# Interface variants of a minibinder against ribonuclease VapC

The target is the bacterial ribonuclease VapC.

Target sequence: MSPKRYVFDTYAVLALIEDEPGAQTVAEIITAQEPEIFMSIISLGEIYYILLRRKGEQVAEEVVKNTLAEESLVLVEATWTKVRDAARIKAKGRLSYADSFVLSLGKELDAPVVTGDPEILASAGGIGVEIIWIGK

Starting binder sequence: MTRRERLLADQARARAVIARLEAIVARGNRTNPKMRAGGNYVSALIQSALNVLRDFLARVERAL

Backbone model:
Amino acid sequence: MSPKRYVFDTYAVLALIEDEPGAQTVAEIITAQEPEIFMSIISLGEIYYILLRRKGEQVAEEVVKNTLAEESLVLVEATWTKVRDAARIKAKGRLSYADSFVLSLGKELDAPVVTGDPEILASAGGIGVEIIWIGK
Amino acid sequence: MTRRERLLADQARARAVIARLEAIVARGNRTNPKMRAGGNYVSALIQSALNVLRDFLARVERAL
Repeated sequence: MSPKRYVFDTYAVLALIEDEPGAQTVAEIITAQEPEIFMSIISLGEIYYILLRRKGEQVAEEVVKNTLAEESLVLVEATWTKVRDAARIKAKGRLSYADSFVLSLGKELDAPVVTGDPEILASAGGIGVEIIWIGK
Repeated sequence: MTRRERLLADQARARAVIARLEAIVARGNRTNPKMRAGGNYVSALIQSALNVLRDFLARVERAL
């Protein structure tokens, strides 16, 4: 059985941590048989500042530490190649810069993006990226 | 809703979510090829979610 590949954005991790709609789906993907989960370092930065604002430094540091320790998760660094690919997507649409990194990664890996962000959903079809929707 | 009613609702909700996550972990451990004999695999991310929920539940229960 081949590993199933996924891209998690900021929304997916926060849904799990804060028990928002989609938390169960995210947990089921993580516990599935041999998942391969990719996340842009830009999304990790968003997770950090959002949790810092909402729950304080101790929780923000712990979640980032555990995200980095997640065995099934590969953190994707923001090399120039990754930045350029995201910038090309940003130039064509109305996505935030951070969301452009998420969709760029999904496109590169031919892997679905797990998100409940309507802006990502709206843009994904135009660039050929599948969405696993976990939003309302 | 009274303060006590809100706390009881929060307690019930937190307990239900914790139980759901624990059931998902237990199911994953039965099917996860990384499981060792006599051991359990627990996702670091799911453990973070459980820690946040358990801390919240403890605060609610102290307030009751």

All structures and binding effects described here are predicted by computation, and none has been measured.

## 1. V17S

Val17, in helix 1 of the binder, rests against target Asp19 and is swapped for serine. The variant is a far better predicted binder and becomes the best design so far. Ser17 hydrogen-bonds to Asp19, and binder Leu53 also comes into contact with that residue. A hydroxyl probably suits the carboxylate better than valine's nonpolar methyl groups do.

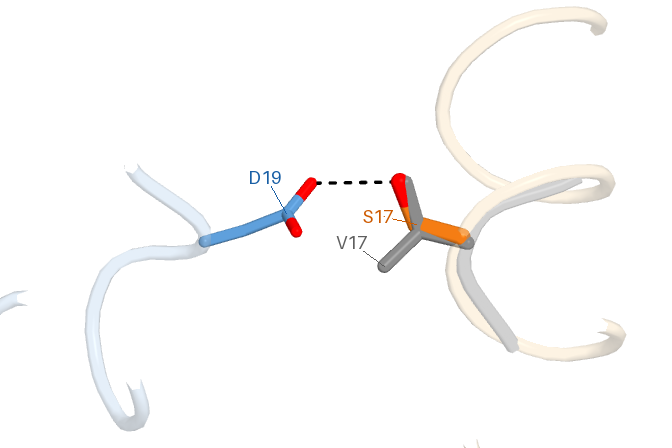
V17S beside target Asp19, with the old side chain in gray, the new one in orange and target residues in blue. Only one of the repeated predictions is pictured each time, with dashes for its possible hydrogen bonds; the text follows the consensus of the predictions, so the two can differ.

## 2. S17E and A44L

Binder Ser17, hydrogen-bonded to target Asp19, becomes glutamate, while Ala44 in helix 3, which contacts target Asn66, Ala69 and Glu70, becomes leucine. The predicted effect is negative, and neither swap is kept. Leu44 retains alanine's contacts, although binder Leu45 stops nestling against Glu70. Glu17 replaces the hydrogen bond with a negative charge near Asp19, so repulsion is a plausible cause, though the swaps are not tested separately.

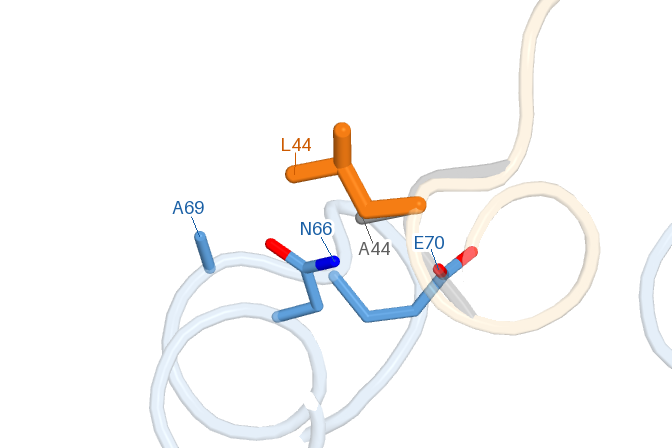
A44L with target Asn66, Ala69 and Glu70.

## 3. N32Y

Tyrosine replaces Asn32, a binder loop residue that only grazes target Ala32. The swap is predicted to be tolerated, without benefit, and is not adopted. Tyr32 lies against target Ala32 and Gln33, and a salt bridge appears between binder Arg13 and target Asp19. These added contacts do not explain the unchanged result.

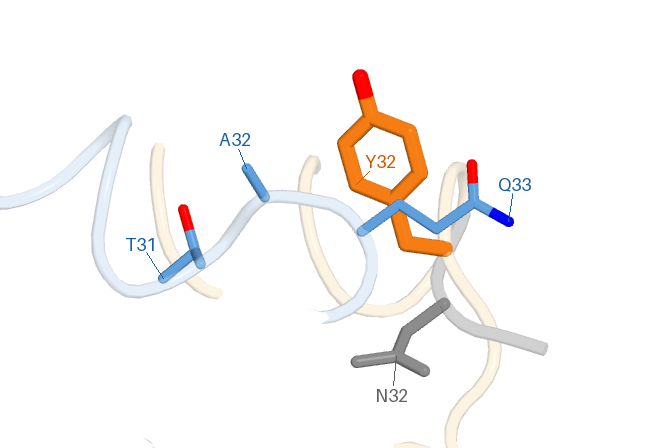
N32Y with target Thr31, Ala32 and Gln33.

## 4. A49L

Ala49, in binder helix 3, sits against target Leu16 and is enlarged to leucine. This is predicted to be severely damaging, and alanine stays. The binder can no longer be placed reliably on the target, so no new contacts can be described. The site may leave room for little more than a methyl group.

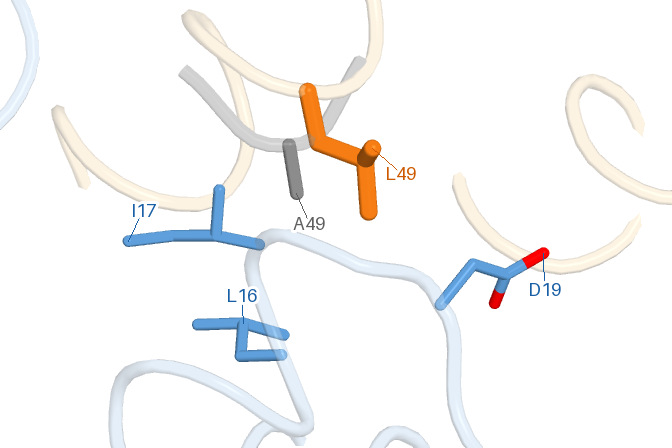
A49L with target Leu16, Ile17 and Asp19.

## 5. S43P and A44P

Prolines replace binder Ser43 and Ala44, where a loop enters helix 3. Ser43 hydrogen-bonds to target Glu70, while Ala44 touches target Asn66 and Ala69 and makes backbone hydrogen bonds to Asn66 and Glu70. The pair is predicted to improve binding and is carried forward.

Pro43 meets target Ile30. Pro44 keeps the backbone bond to Asn66 and lies against Asn66, Ala69 and Glu70. Elsewhere, binder Asn32 bonds to the backbone of target Thr31, binder Met35 reaches that same residue, and binder Leu45 loses its packing with Glu70. The rings may add nonpolar contact and stiffen the start of the helix, but neither can be credited alone.

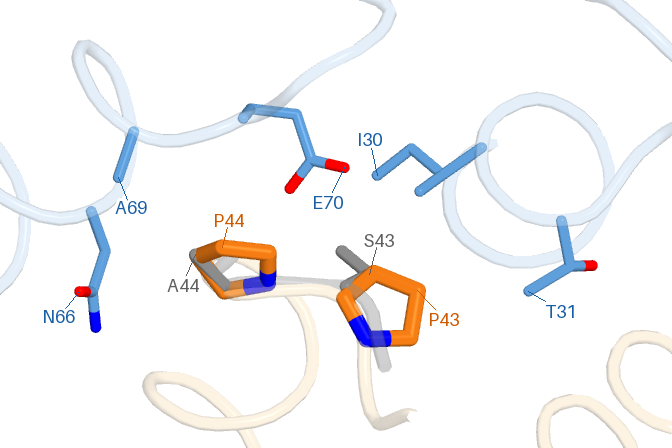
S43P and A44P with target Ile30, Thr31, Asn66, Ala69 and Glu70.

## 6. R20M and G38K

Arg20 in binder helix 1, which touches target Gln24, becomes methionine. Gly38 in helix 2, which has no lasting target contact, becomes lysine. The variant is predicted to bind more tightly and is now the best design so far. Met20 maintains the Gln24 contact, and Lys38 forms a salt bridge with target Glu71. The new charge pair is a likely contributor, although this variant cannot separate the swaps.

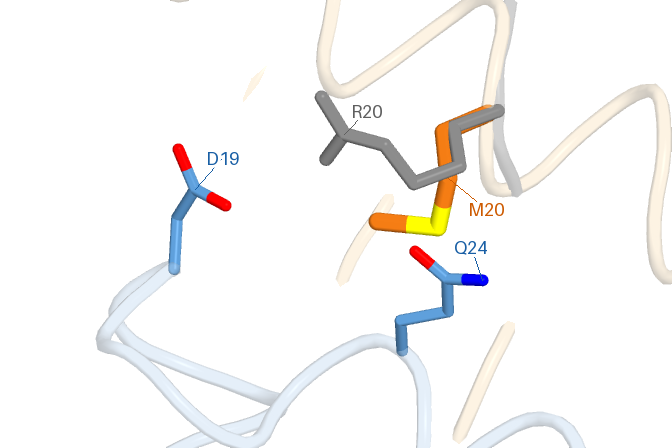
R20M with target Asp19 and Gln24.

## 7. Q11R and M20R

In binder helix 1, arginine replaces both Gln11, which has no persistent target partner, and Met20, which lies against target Gln24. Predicted binding is essentially unchanged, and neither swap is kept. Arg11 finds no steady partner either, and Arg20 touches Gln24. Because restoring Arg20 has no apparent cost, the preceding gain probably comes from Lys38.

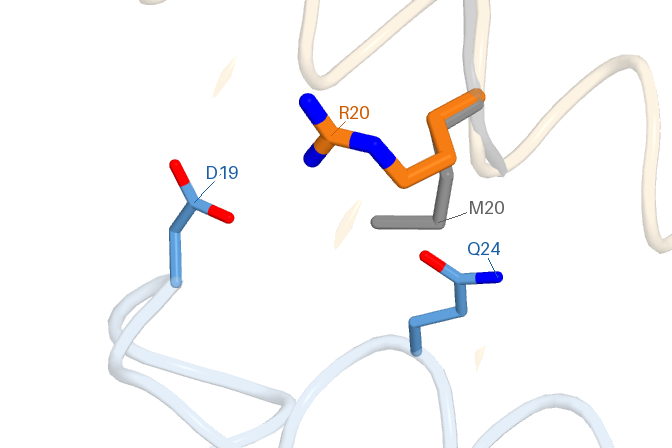
M20R with target Asp19 and Gln24.

## 8. S17Y and A49W

Binder Ser17, the hydrogen-bond partner of target Asp19, becomes tyrosine, and binder Ala49, seated against target Leu16 and Ile17, becomes tryptophan. The result is a far poorer predicted binder and is discarded.

Tyr17 touches Leu16 and makes no bond to Asp19. Trp49 spreads across target Val13, Leu16, Ile17, Ala23 and Val26 and bonds to the Val13 backbone. Binder Leu45 shifts from target Thr67 to Val13, binder Leu53 shifts from Asp19 to Leu16, and binder Pro44 loses its backbone bond to target Asn66. The added bulk appears to displace helix 3, and the lost serine bond may also matter.

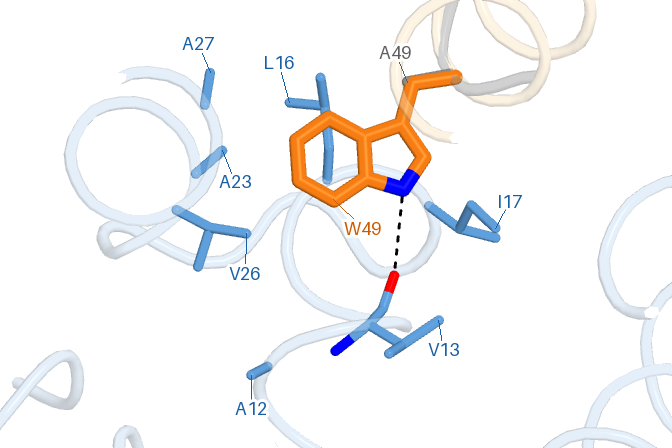
A49W among target residues including Val13, Leu16, Ile17, Ala23 and Val26.

## 9. M35T

Met35, in binder helix 2, leans on target Thr31 and is shortened to threonine. The swap is predicted to impair binding, so methionine stays. Thr35 makes no consistent target contact, and binder Asn32 loses its bond to the Thr31 backbone. Threonine is probably too short to span the gap.

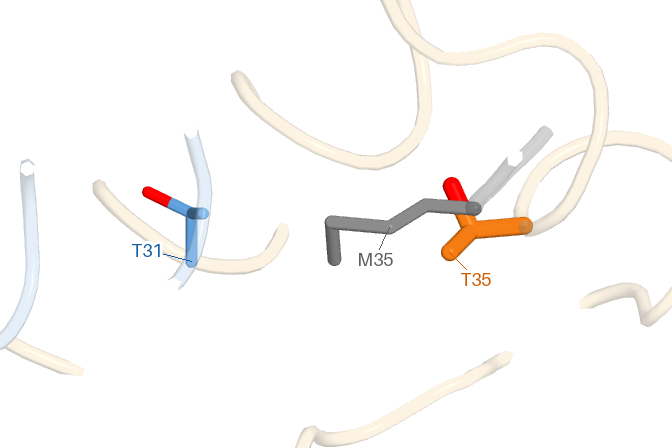
M35T with target Thr31.

## 10. M35H

The same binder methionine, in contact with target Thr31, is swapped for histidine. The predicted effect is neutral, and Met35 is retained. His35 still reaches Thr31, which suggests that reach matters more here than methionine's particular chemistry.

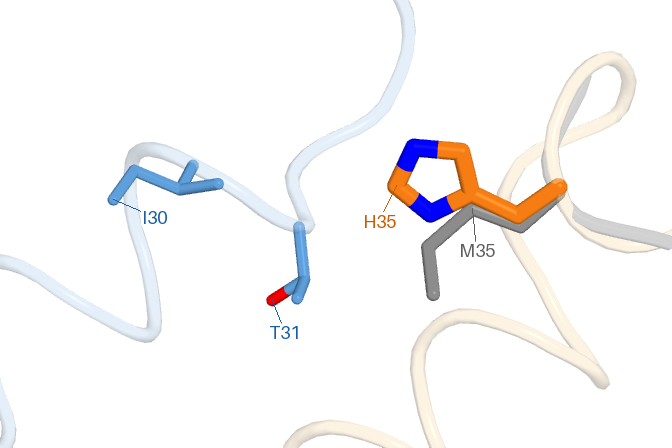
M35H with target Ile30 and Thr31.

## 11. M20R and N51D

Binder Met20, against target Gln24, becomes arginine, while Asn51 in helix 3, hydrogen-bonded to target Glu62, becomes aspartate. The pair is predicted to be tolerated but brings no gain and is not kept. Arg20 preserves the Gln24 contact. Asp51 loses the hydrogen bond and places a like charge near Glu62, and the contacts do not explain why this carries no evident penalty.

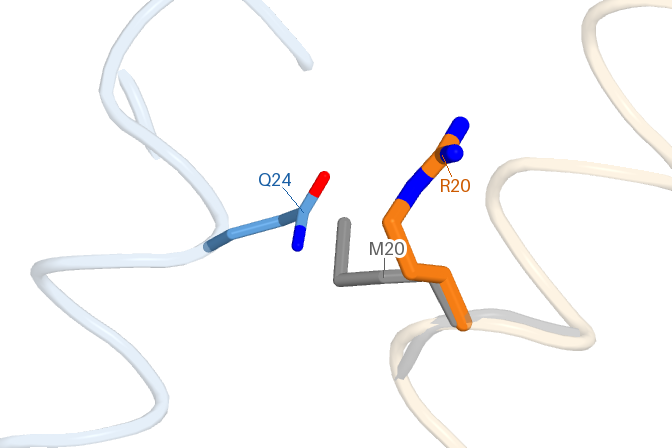
M20R with target Gln24.

## 12. G28Q and P33Y

Gly28 in binder helix 1, in marginal contact with target Thr31, becomes glutamine. Pro33 in helix 2, against target Gln33, becomes tyrosine. The variant is predicted to bind more weakly and is set aside. Gln28 meets Thr31, while Tyr33 contacts Gln33 and hydrogen-bonds to target Glu34. However, binder Asn32 and Met35 lose their interactions with Thr31, and binder Ile24 loses target Gln24. The larger side chains may crowd out more useful contacts.

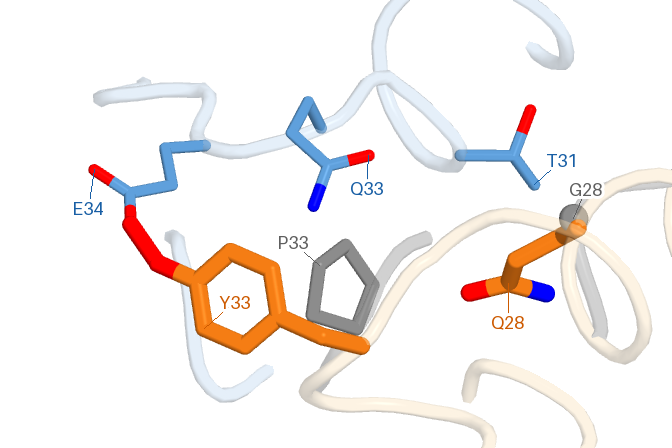
G28Q and P33Y with target Thr31, Gln33 and Glu34.

## 13. K38R

Arginine replaces binder Lys38, the salt-bridge partner of target Glu71. Predicted binding stays about the same, and lysine remains. Arg38 forms the same bridge, so either positive side chain seems to serve.

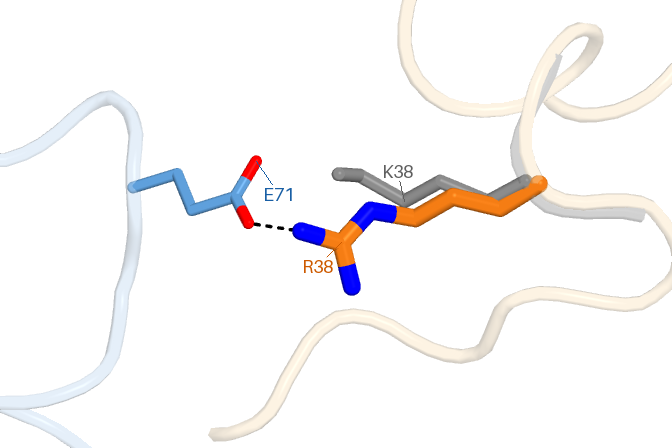
K38R with target Glu71.

## 14. A49M and L53E

In binder helix 3, Ala49, against target Leu16 and Ile17, becomes methionine, and Leu53, against target Asp19, becomes glutamate. The predicted effect is strongly negative, and both swaps are dropped. Met49 touches Leu16, Ile17 and Asp19, while Glu53 brings its carboxylate close to that of Asp19. Crowding and repulsion each fit earlier variants, but their shares cannot be separated.

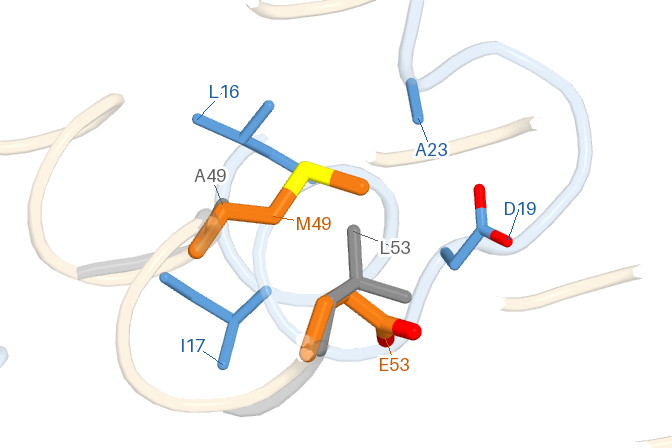
A49M and L53E with target Leu16, Ile17, Asp19 and Ala23.

## 15. I24V and P43V

Valine replaces both binder Ile24, which sits in helix 1 among target Gln24, Ala27, Glu28 and Thr31, and binder Pro43, which rests on target Ile30. This variant is a poorer predicted binder and is not kept. Val24 no longer reaches target Gln24, Val43 only brushes the target, and binder Ile46 loses contact with Ile30. Looser packing at either site could account for the decline.

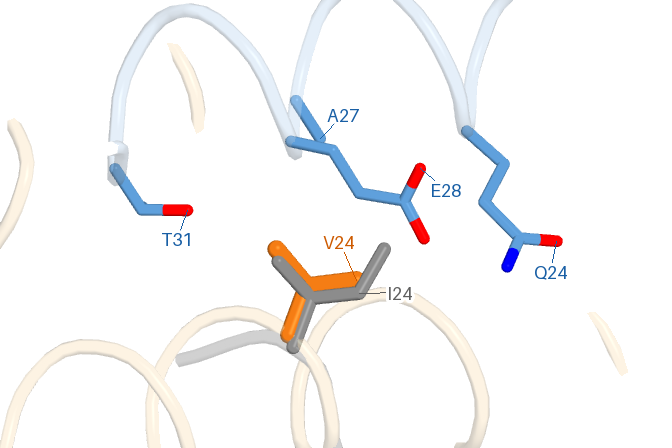
I24V with target Gln24, Ala27, Glu28 and Thr31.

## 16. M20N and N32W

Binder Met20, touching target Gln24, becomes asparagine. Binder Asn32, now hydrogen-bonded to the backbone of target Thr31 and Ala32, becomes tryptophan. Together the swaps are predicted to be damaging, and they are rejected. Asn20 scarcely reaches Gln24, Trp32 lies on target Ala32 and Gln33 without the backbone bonds, and binder Pro33 parts from Gln33. The shorter reach, the lost bonds or both may be responsible.

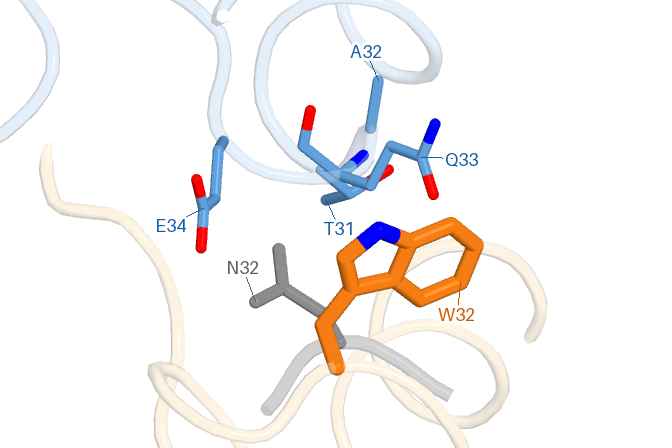
N32W with target Thr31, Ala32, Gln33 and Glu34.

## 17. V52E

Val52 in binder helix 3, which makes only faint contact with target Ile17, Lys55 and Val59, is swapped for glutamate. The predicted effect is negligible, and valine is kept. Glu52 forms a salt bridge with Lys55 and touches Val59, but it also sits near target Glu62. Attraction and repulsion may roughly cancel.

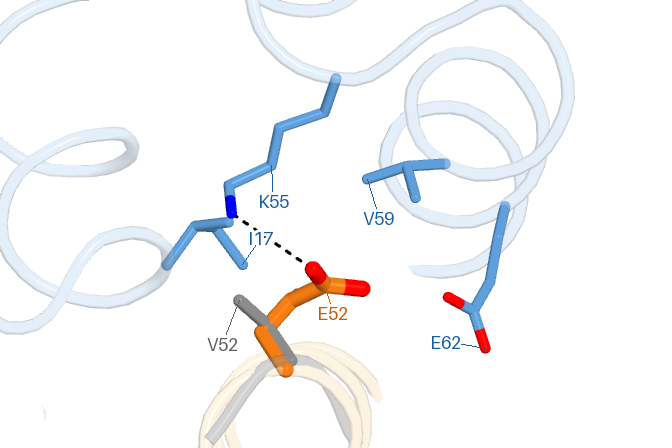
V52E with target Ile17, Lys55, Val59 and Glu62.

## Final design and predicted preferences

The best design overall is variant 6, which carries V17S, R20M, G38K, S43P and A44P and is a far better predicted binder than the starting sequence.

Final binder sequence: MTRRERLLADQARARASIAMLEAIVARGNRTNPKMRAKGNYVPPLIQSALNVLRDFLARVERAL

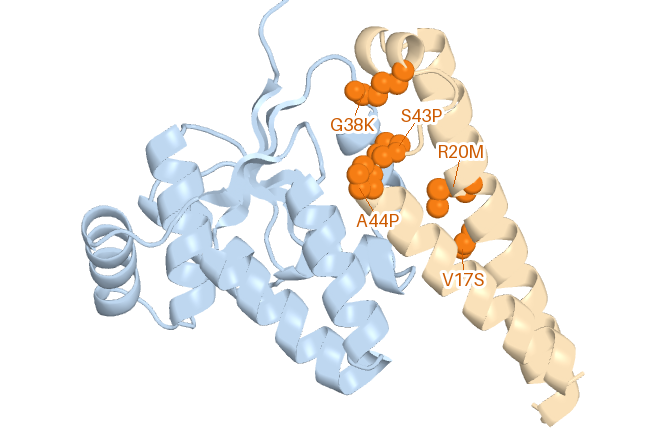
The final complex, with the target in pale blue, the binder in pale orange and side chains that differ from the start as orange spheres.

The predictions favor complementary partners for the target's acidic residues: a small hydrogen-bond donor, serine, at binder position 17 for Asp19, and lysine or arginine at 38 for Glu71. They also favor a close fit along binder helix 3, with prolines together at 43 and 44, nonpolar Leu45 and Ile46 against target Ile30, and alanine at 49 against target Leu16 and Ile17. Binder Ser48 hydrogen-bonds to target Asn66, although it is never varied, and neither are Leu45 and Ile46.

Around target Thr31, the favored arrangement combines binder Ile24, the backbone-bonding Asn32 and a side chain with enough reach at 35, either methionine or histidine. Binder position 20 accepts methionine or arginine, both long enough to meet target Gln24, and positions 51 and 52 tolerate acidic swaps.

The predictions disfavor variants with a larger residue at binder position 49, a negative charge at 17 or 53 beside target Asp19, a short side chain at 35, or added bulk at 28 and 33 together. New contacts offer no predicted advantage when bulky side chains gain them by displacing the existing interface.